A binder at this site must cover strands and loops where greasy side chains mingle with charged ones and exposed backbone, burying the nonpolar surface without stranding polar groups. The target is a GNAT family N-acetyltransferase from a Solirubrobacterales bacterium, and the binder is a helical miniprotein of 74 residues. Every structure and binding outcome here is computed, not measured.

Target: MAEVRLRRWRLEDAADVAVMANDEFFGPWSTMAADLDRWIRAEMAEEHGPTRAICLSDDDRALGRVALRPPDLASDAVRCQAVRESDQPAGELSYWLVPEARGRGLAYAAVRLMIETVVAGSGLRSVVLDIEDGNQPSIRLAERLGAERRSPSRVKADPAGTLRTLVVYVLRVA

Starting binder: MKSPEELLEDLASKKNDEEIIELLKTYSPDSLEMLFSHYEAFKEVKKVKDPNEEDVKKESRVFDAFEKYLKENS

Backbone model:
């Protein structure tokens, strides 16, 4: 049985994940469609904090992404009033899988592994997941992890001017 | 709690600014915080959308009244 593993990004991974430029929830926020080469190089350099390709133990194809933005690089989700109740800064955890990898339990396994390795070594006490309303698989994953939904939801405009409603989930990791 | 779209529709259903402001006075702190985030996001929408689109006109009318509410309750 192949297990999930996490590794650093490399240049050839771009082709495996290029389909995500069209993803309903990731695509609108991503620069991947405009410049895939720049996108993969930023991931390789970890310009926005630790980031990992999700693979199966016996296969080097990149099937997804899991990343941790430290507090100073995280989005406004870590600074919203619902999160600031804690005196400790929070990181921002994000993930996705390419369509072919979905529905196989890989996302939960990958996120758990990221928490147990990269997040555990970070010194953070909590992380947030900033999830678009309607992204039921991600909401269910956050709940399965034991993350707490925080009120209220937030509205943001994506780069194309489409309004998106986001729900913050907070997970204690220490 | 109502969605951002439901809150907007409720406010847009009022016939004038005074009625919108009276409805806003009934909103919970959480609803007002969410509406404020919508208001801030809408400022970005206005930079890229045609102001004559019906949805943009509807939101502009509601958020003009919301600005009055914020000034009155500052």
């Amino acid at each position: 049985m192949a297990e999930v593993r996490l590794r650093r990004w490399r240049l050839e991974d771009a082709a495996d994940v290029a389909v995500m430029a069209n993803d309903e929830f990731f695509g609108p926020w991503s620069t991947m469609a405009a410049d895939l080469d720049r996108w993969i190089r930023a991931e390789m350099a970890e310009e926005h904090g630790p980031t990992r390709a999700i693979c199966l133990s016996d296969d080097d194809r990149a099937l997804g992404r899991v990343a941790l933005r430290p507090p100073d690089l995280a989005s406004d989700a870590v600074r919203c009033q619902a999160v600031r109740e804690s005196d400790q800064p929070a990181g921002e955890l994000s993930y996705w899988l390419v369509p072919e990898a979905r529905g196989r339990g890989l996302a939960y396994a990958a996120v758990r592994l990221m928490i147990e390795t990269v997040v555990a070594g970070s010194g953070l006490r909590s992380v947030v997941l900033d999830i678009e309303d309607g992204n039921q698989p991600s909401i269910r994953l956050a709940e399965r992890l034991g993350a707490e939904r925080r009120s209220p939801s937030r509205v943001k405009a994506d780069p194309a001017g489409t309004l998106r409603t986001l729900v913050v989930y907070v997970l204690r990791v220490a | 709690m109502k969605s951002p779209e439901e809150l907007l529709e409720d406010l847009a259903s009022k016939k004038n600014d005074e009625e919108i402001i009276e409805l806003l006075k009934t909103y919970s702190p959480d609803s007002l915080e969410m509406l404020f985030s919508h208001y801030e996001a809408f400022k970005e929408v206005k930079k890229v959308k045609d102001p004559n689109e019906e949805d943009v006109k509807k939101e502009s009318r509601v958020f003009d009244a919301f600005e009055k509410y914020l000034k009155e309750n500052s």

Substitutions are always in the binder.

## Round 1

Problem: How do P29K, H38Y and V45A affect the bound state?

Solution: They are predicted to stabilise it, and all enter the working design. On binder helix 3, Tyr38 keeps histidine's contacts with target Val155 and Leu163, which may suit its larger, less polar ring. Trimming Val45 to alanine shifts its contact from target Leu163 to Gly161, which binder Lys49 now also reaches. Position 29 stays off the interface, though removing proline may steady the helix. The credit cannot be divided.

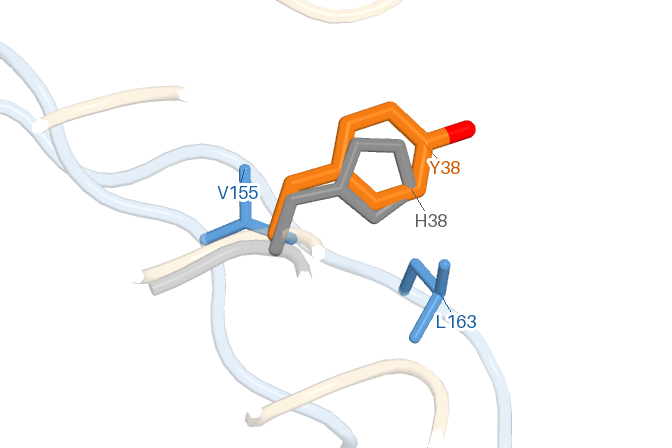
H38Y beside target Val155 and Leu163, with the old side chain gray, the new one orange and target residues blue. Each close-up shows one of several predicted models, with close polar atoms joined by dashes; the description keeps to bonds found in a majority of the models.

## Round 2

Problem: True or false: D30T and A41G would cost the binder some binding.

Solution: True; the predicted loss is large, and both are discarded. Asp30 hydrogen-bonds to target Ser151 and rests on Pro152, while Ala41 meets target Val155 and Lys156. The variant cannot be placed reliably. Threonine removes a charge, and glycine removes a methyl group and may loosen the helix.

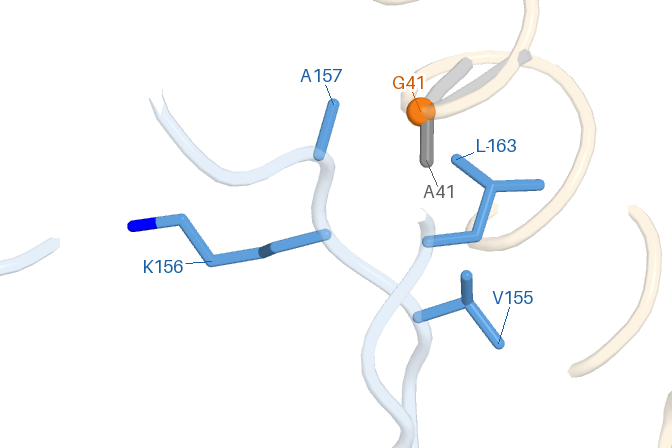
A41G with target Val155, Lys156, Ala157 and Leu163.

## Round 3

Problem: How do P4Y, E5N and S37T change affinity?

Solution: They probably lower it sharply, so none stays. In helix 1, Pro4 lies against target Val155 and Thr165, and Glu5 grazes Thr165. Ser37 touches target Arg154 and hydrogen-bonds to the Val155 backbone. No dependable complex emerges; threonine's extra methyl or tyrosine's ring may crowd these strands.

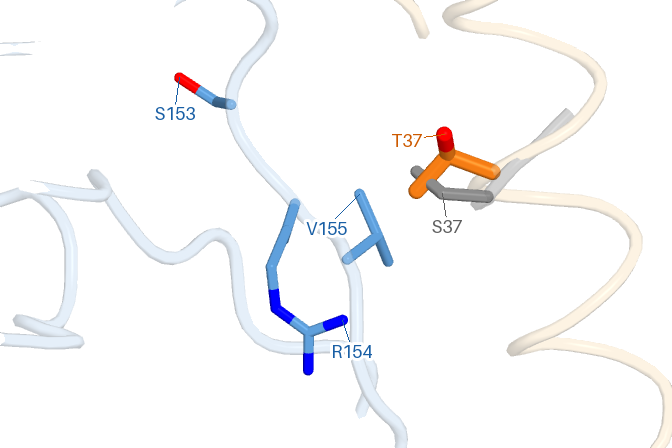
S37T with target Ser153, Arg154 and Val155.

## Round 4

Problem: What do V48I and K57R do to the bound state?

Solution: The modelled complex is stabilised, and both carry forward. Val48, in helix 3, only brushes target Ala160 and Gly161; isoleucine, one carbon larger, settles against both and Pro159, plausibly covering this nonpolar turn better. Binder Glu44 also gains contact with target Ala157. Position 57 has no lasting target contact either way, but its contribution is not isolated.

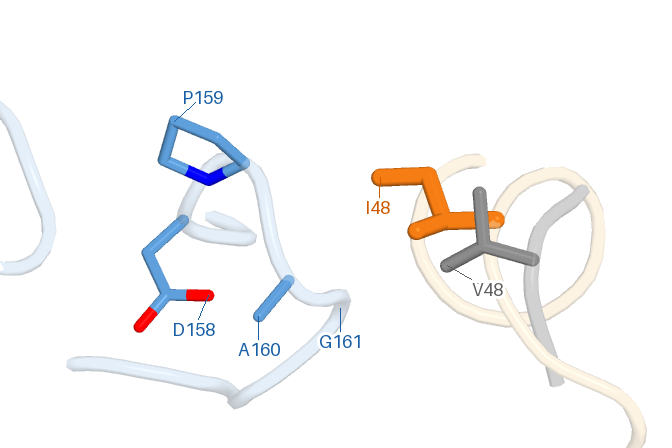
V48I with target Asp158, Pro159, Ala160 and Gly161.

## Round 5

Problem: True or false: S31E and P51F would weaken binding.

Solution: False; predicted binding improves, and both join the working design. Position 31 stays clear of the target, while Phe51, in a loop, skims target Gly161, which proline did not. Elsewhere, binder Asp30 and Glu33 form salt bridges with target Arg84, and Glu33 leaves target Gln81. This charge pairing may explain the gain, although it arises indirectly.

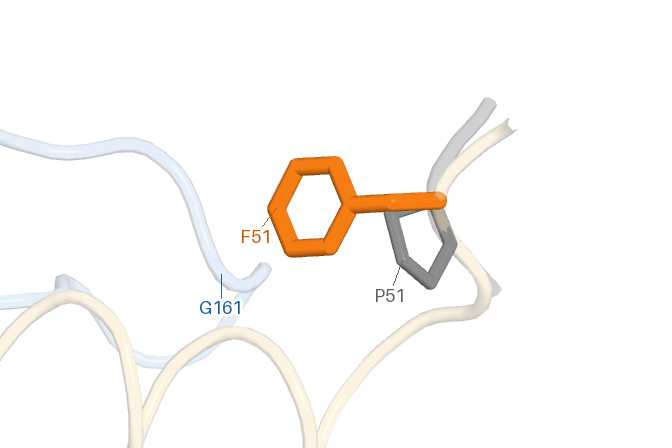
P51F with target Gly161.

## Round 6

Problem: How does affinity respond to S13A, E22A and L70V?

Solution: It is expected to fall steeply, and the set is dropped. These positions, in helices 1, 2 and 4, have no sustained target contact before or after. Yet binder Asp30 loses its salt bridge with target Arg84, perhaps because changes within the fold shift helix 3.

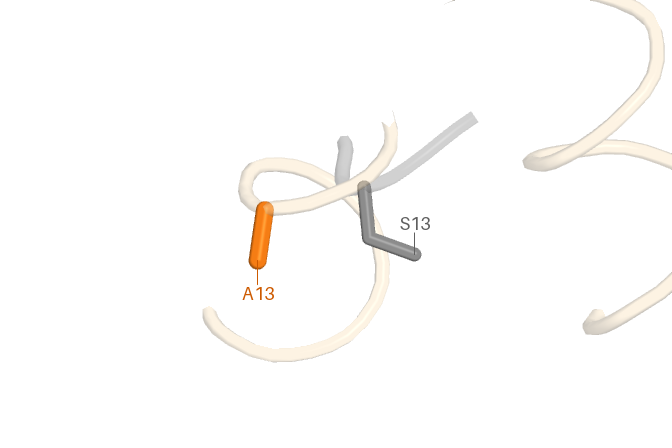
S13A, with no target residue close enough to draw.

## Round 7

Problem: How would you characterise the impact of M1F and A41V on the bound state?

Solution: It is strongly destabilised in the prediction, so neither is kept. Met1 lies on target Pro152 and Ala41 against Val155 and Lys156; the variant's placement is uncertain. Phenylalanine is stiffer than methionine, and valine bulkier than alanine. Together with round 2, this suggests a snug fit at position 41, though neither round tests it alone.

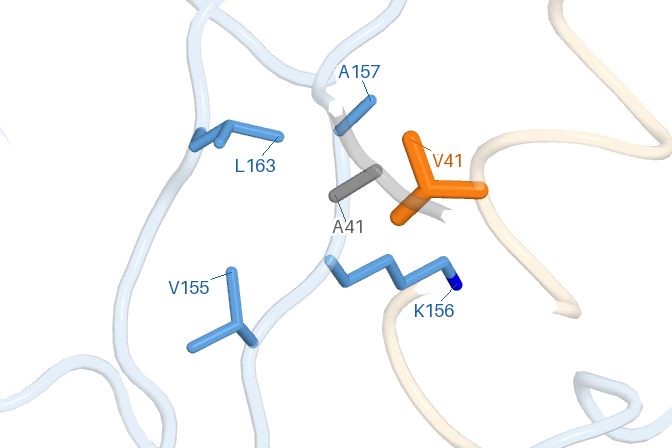
A41V with target Val155, Lys156, Ala157 and Leu163.

## Round 8

Problem: True or false: N16S and K46L would cost some binding.

Solution: True, a great deal by prediction, and the working design stands. Neither loop position 16 nor position 46 in helix 3 engages the target consistently, before or after. The contacts do not explain the loss.

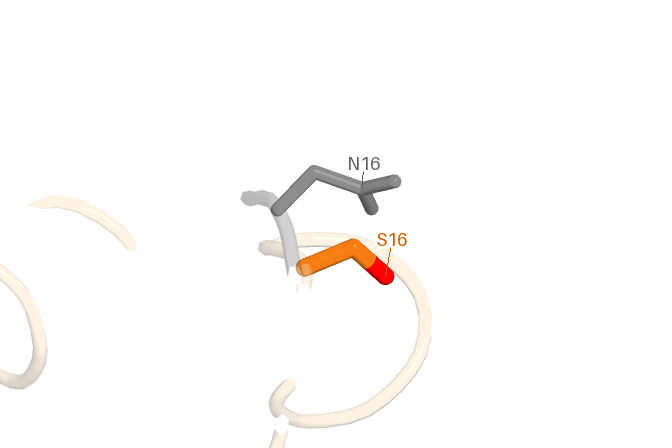
N16S, with no target residue near enough to show.

## Round 9

Problem: What do E5K, A45I and I48E do to affinity?

Solution: They probably reduce it greatly, and all are set aside. Glu5 grazes target Thr165, Ala45 meets Gly161, and Ile48 covers Pro159, Ala160 and Gly161. The variant finds no convincing fit. Isoleucine may crowd the turn, glutamate puts charge against a nonpolar surface, and lysine reverses the charge at position 5.

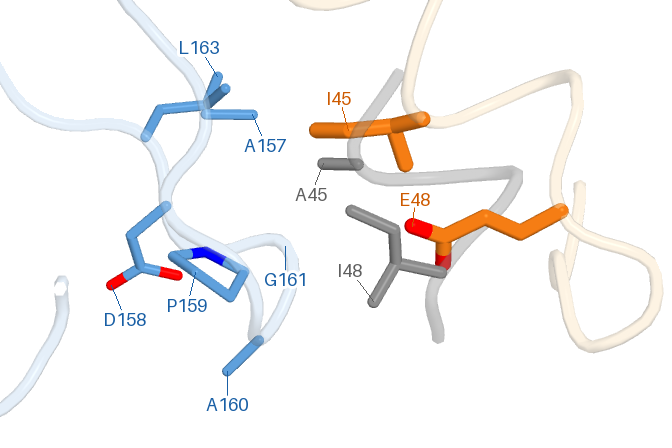
A45I and I48E by the target stretch from Ala157 to Gly161, and Leu163.

## Round 10

Problem: How does the bound state fare with N16S and E59Q?

Solution: It is computed to be less stable, so neither is adopted. Position 16 and position 59, in helix 4, remain off the interface, leaving the decline unexplained. N16S also appears in round 8, but never alone, so the blame is unsettled.

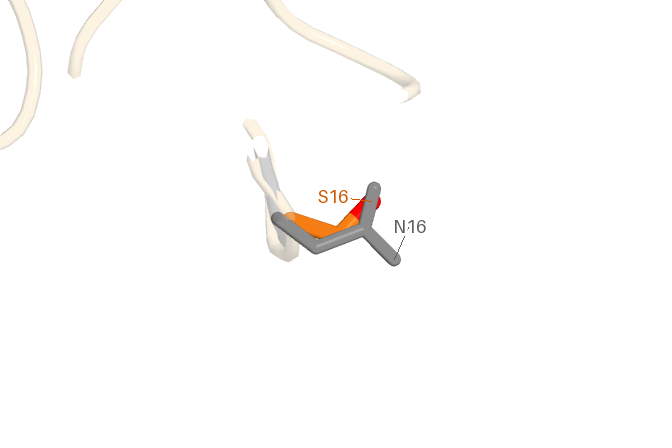
N16S, with the old binder laid onto the new pose and no target residue in range.

## Round 11

Problem: True or false: Y38W and A45Y would give up some binding.

Solution: True; predicted binding drops heavily, and both are rejected. Tyr38 rests on target Val155 and Leu163, and Ala45 on Gly161. With larger rings at both positions, the binding geometry is unresolved. Their bulk may hold helix 3 away from the target.

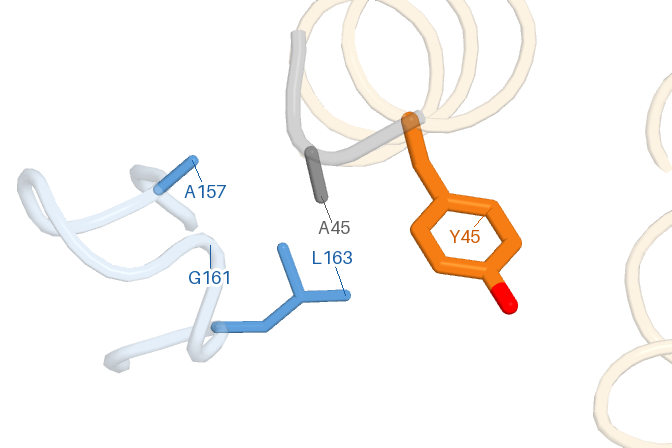
A45Y near target Ala157, Gly161 and Leu163, with the variant laid onto the earlier pose.

## Round 12

Problem: How do N16S, E33Q and F36A alter affinity?

Solution: They probably cut it severely, and none is retained. Glu33 pairs with target Arg84 and touches Pro152, whereas Asn16 and Phe36 have no regular target partner. The new complex is too uncertain to read. Neutral glutamine cannot form a salt bridge, and losing the Phe36 ring may weaken the binder's fold.

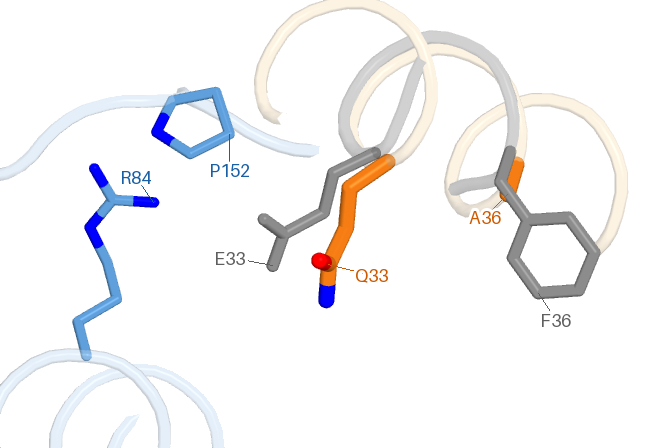
E33Q and F36A with target Arg84 and Pro152, the variant overlaid on the earlier pose.

## Round 13

Problem: What is the effect of E44I and A45G on the bound state?

Solution: The prediction destabilises it greatly, so both are dropped. Glu44 touches target Ala157 and Ala45 touches Gly161, but the variant has no trustworthy placement. Branched isoleucine and flexible glycine may both suit this helix less well than the residues they replace.

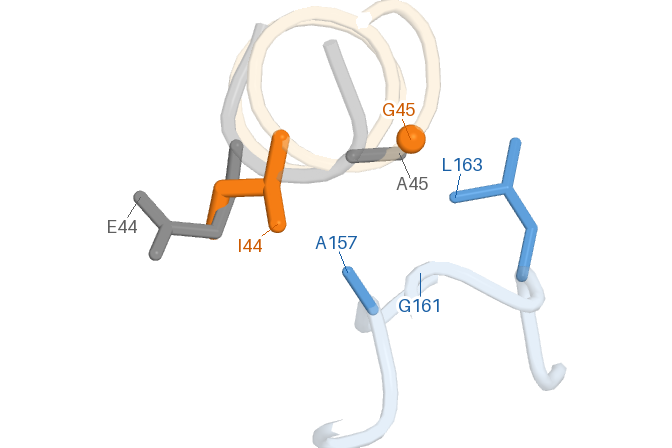
E44I and A45G with target Ala157, Gly161 and Leu163, the variant laid onto the earlier pose.

## Round 14

Problem: True or false: M1V and S37E would reduce binding.

Solution: True, by a wide predicted margin, and neither carries forward. Met1 contacts target Pro152, and Ser37 hydrogen-bonds to the target's Val155 backbone. No clear binding mode remains. Valine has less reach than methionine, and glutamate, like threonine earlier, may be too large for serine's place against the strand.

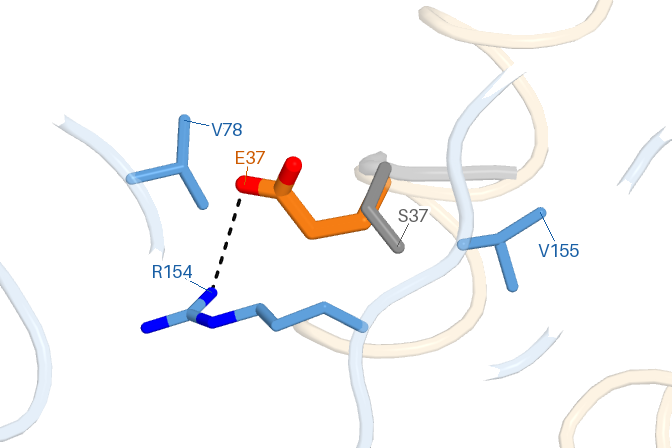
S37E with target Val78, Arg154 and Val155.

## Round 15

Problem: How do D30F and A45E change affinity?

Solution: They probably lower it drastically, leaving the working design unchanged. Asp30 pairs with target Arg84 and rests on Pro152, while Ala45 meets Gly161. The variant's position is unreliable. Phenylalanine, like threonine earlier, removes the charge at position 30, and glutamate may crowd the turn.

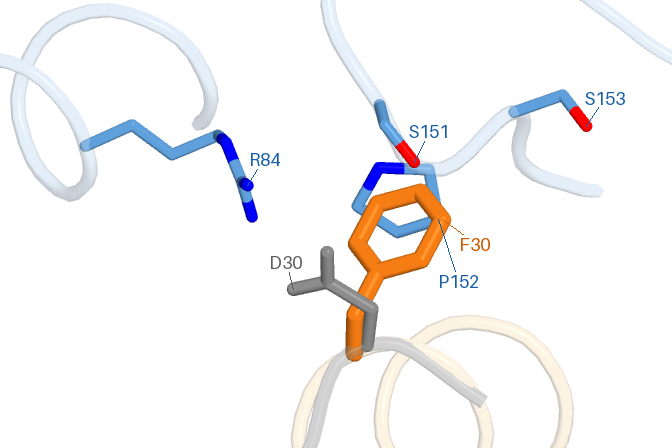
D30F with target Arg84, Ser151, Pro152 and Ser153, the variant overlaid on the earlier pose.

## What the target wants

The best design comes from round 5 and carries P29K, S31E, H38Y, V45A, V48I, P51F and K57R. It is predicted to bind far better than the start, with a confidently modelled interface.

Final binder: MKSPEELLEDLASKKNDEEIIELLKTYSKDELEMLFSYYEAFKEAKKIKDFNEEDVRKESRVFDAFEKYLKENS

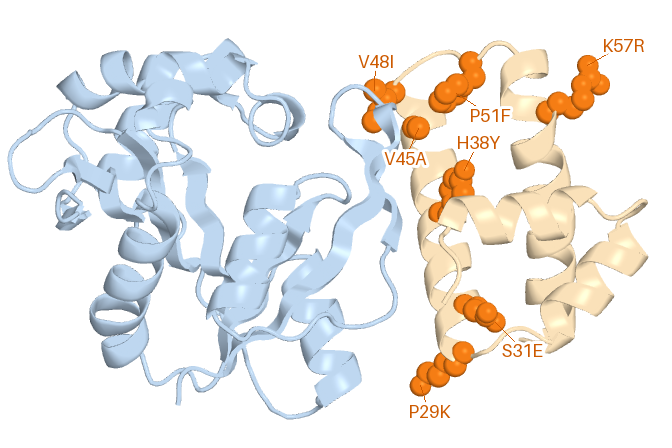
The final complex, with the target pale blue, the binder pale orange and side chains that differ from the start as orange spheres.

The predictions favour an interface carried by binder helix 3. Acidic Asp30 and Glu33 pair with target Arg84, and small, polar Ser37 hydrogen-bonds to the target's Val155 backbone. Tyr38 covers target Val155 and Leu163, and nonpolar Ile48 covers the turn from Pro159 to Gly161. Alanine is favoured at the close approaches, positions 41 and 45. Binder Met1, Pro4, Met34, Glu44 and Lys49 complete the contact surface.

The predictions argue against removing either Arg84 partner's charge, enlarging positions 37, 41 or 45, replacing those alanines with glycine, or putting charge at 48. Changes away from the interface can also cost predicted binding. Because substitutions always come in groups, each preference remains an inference.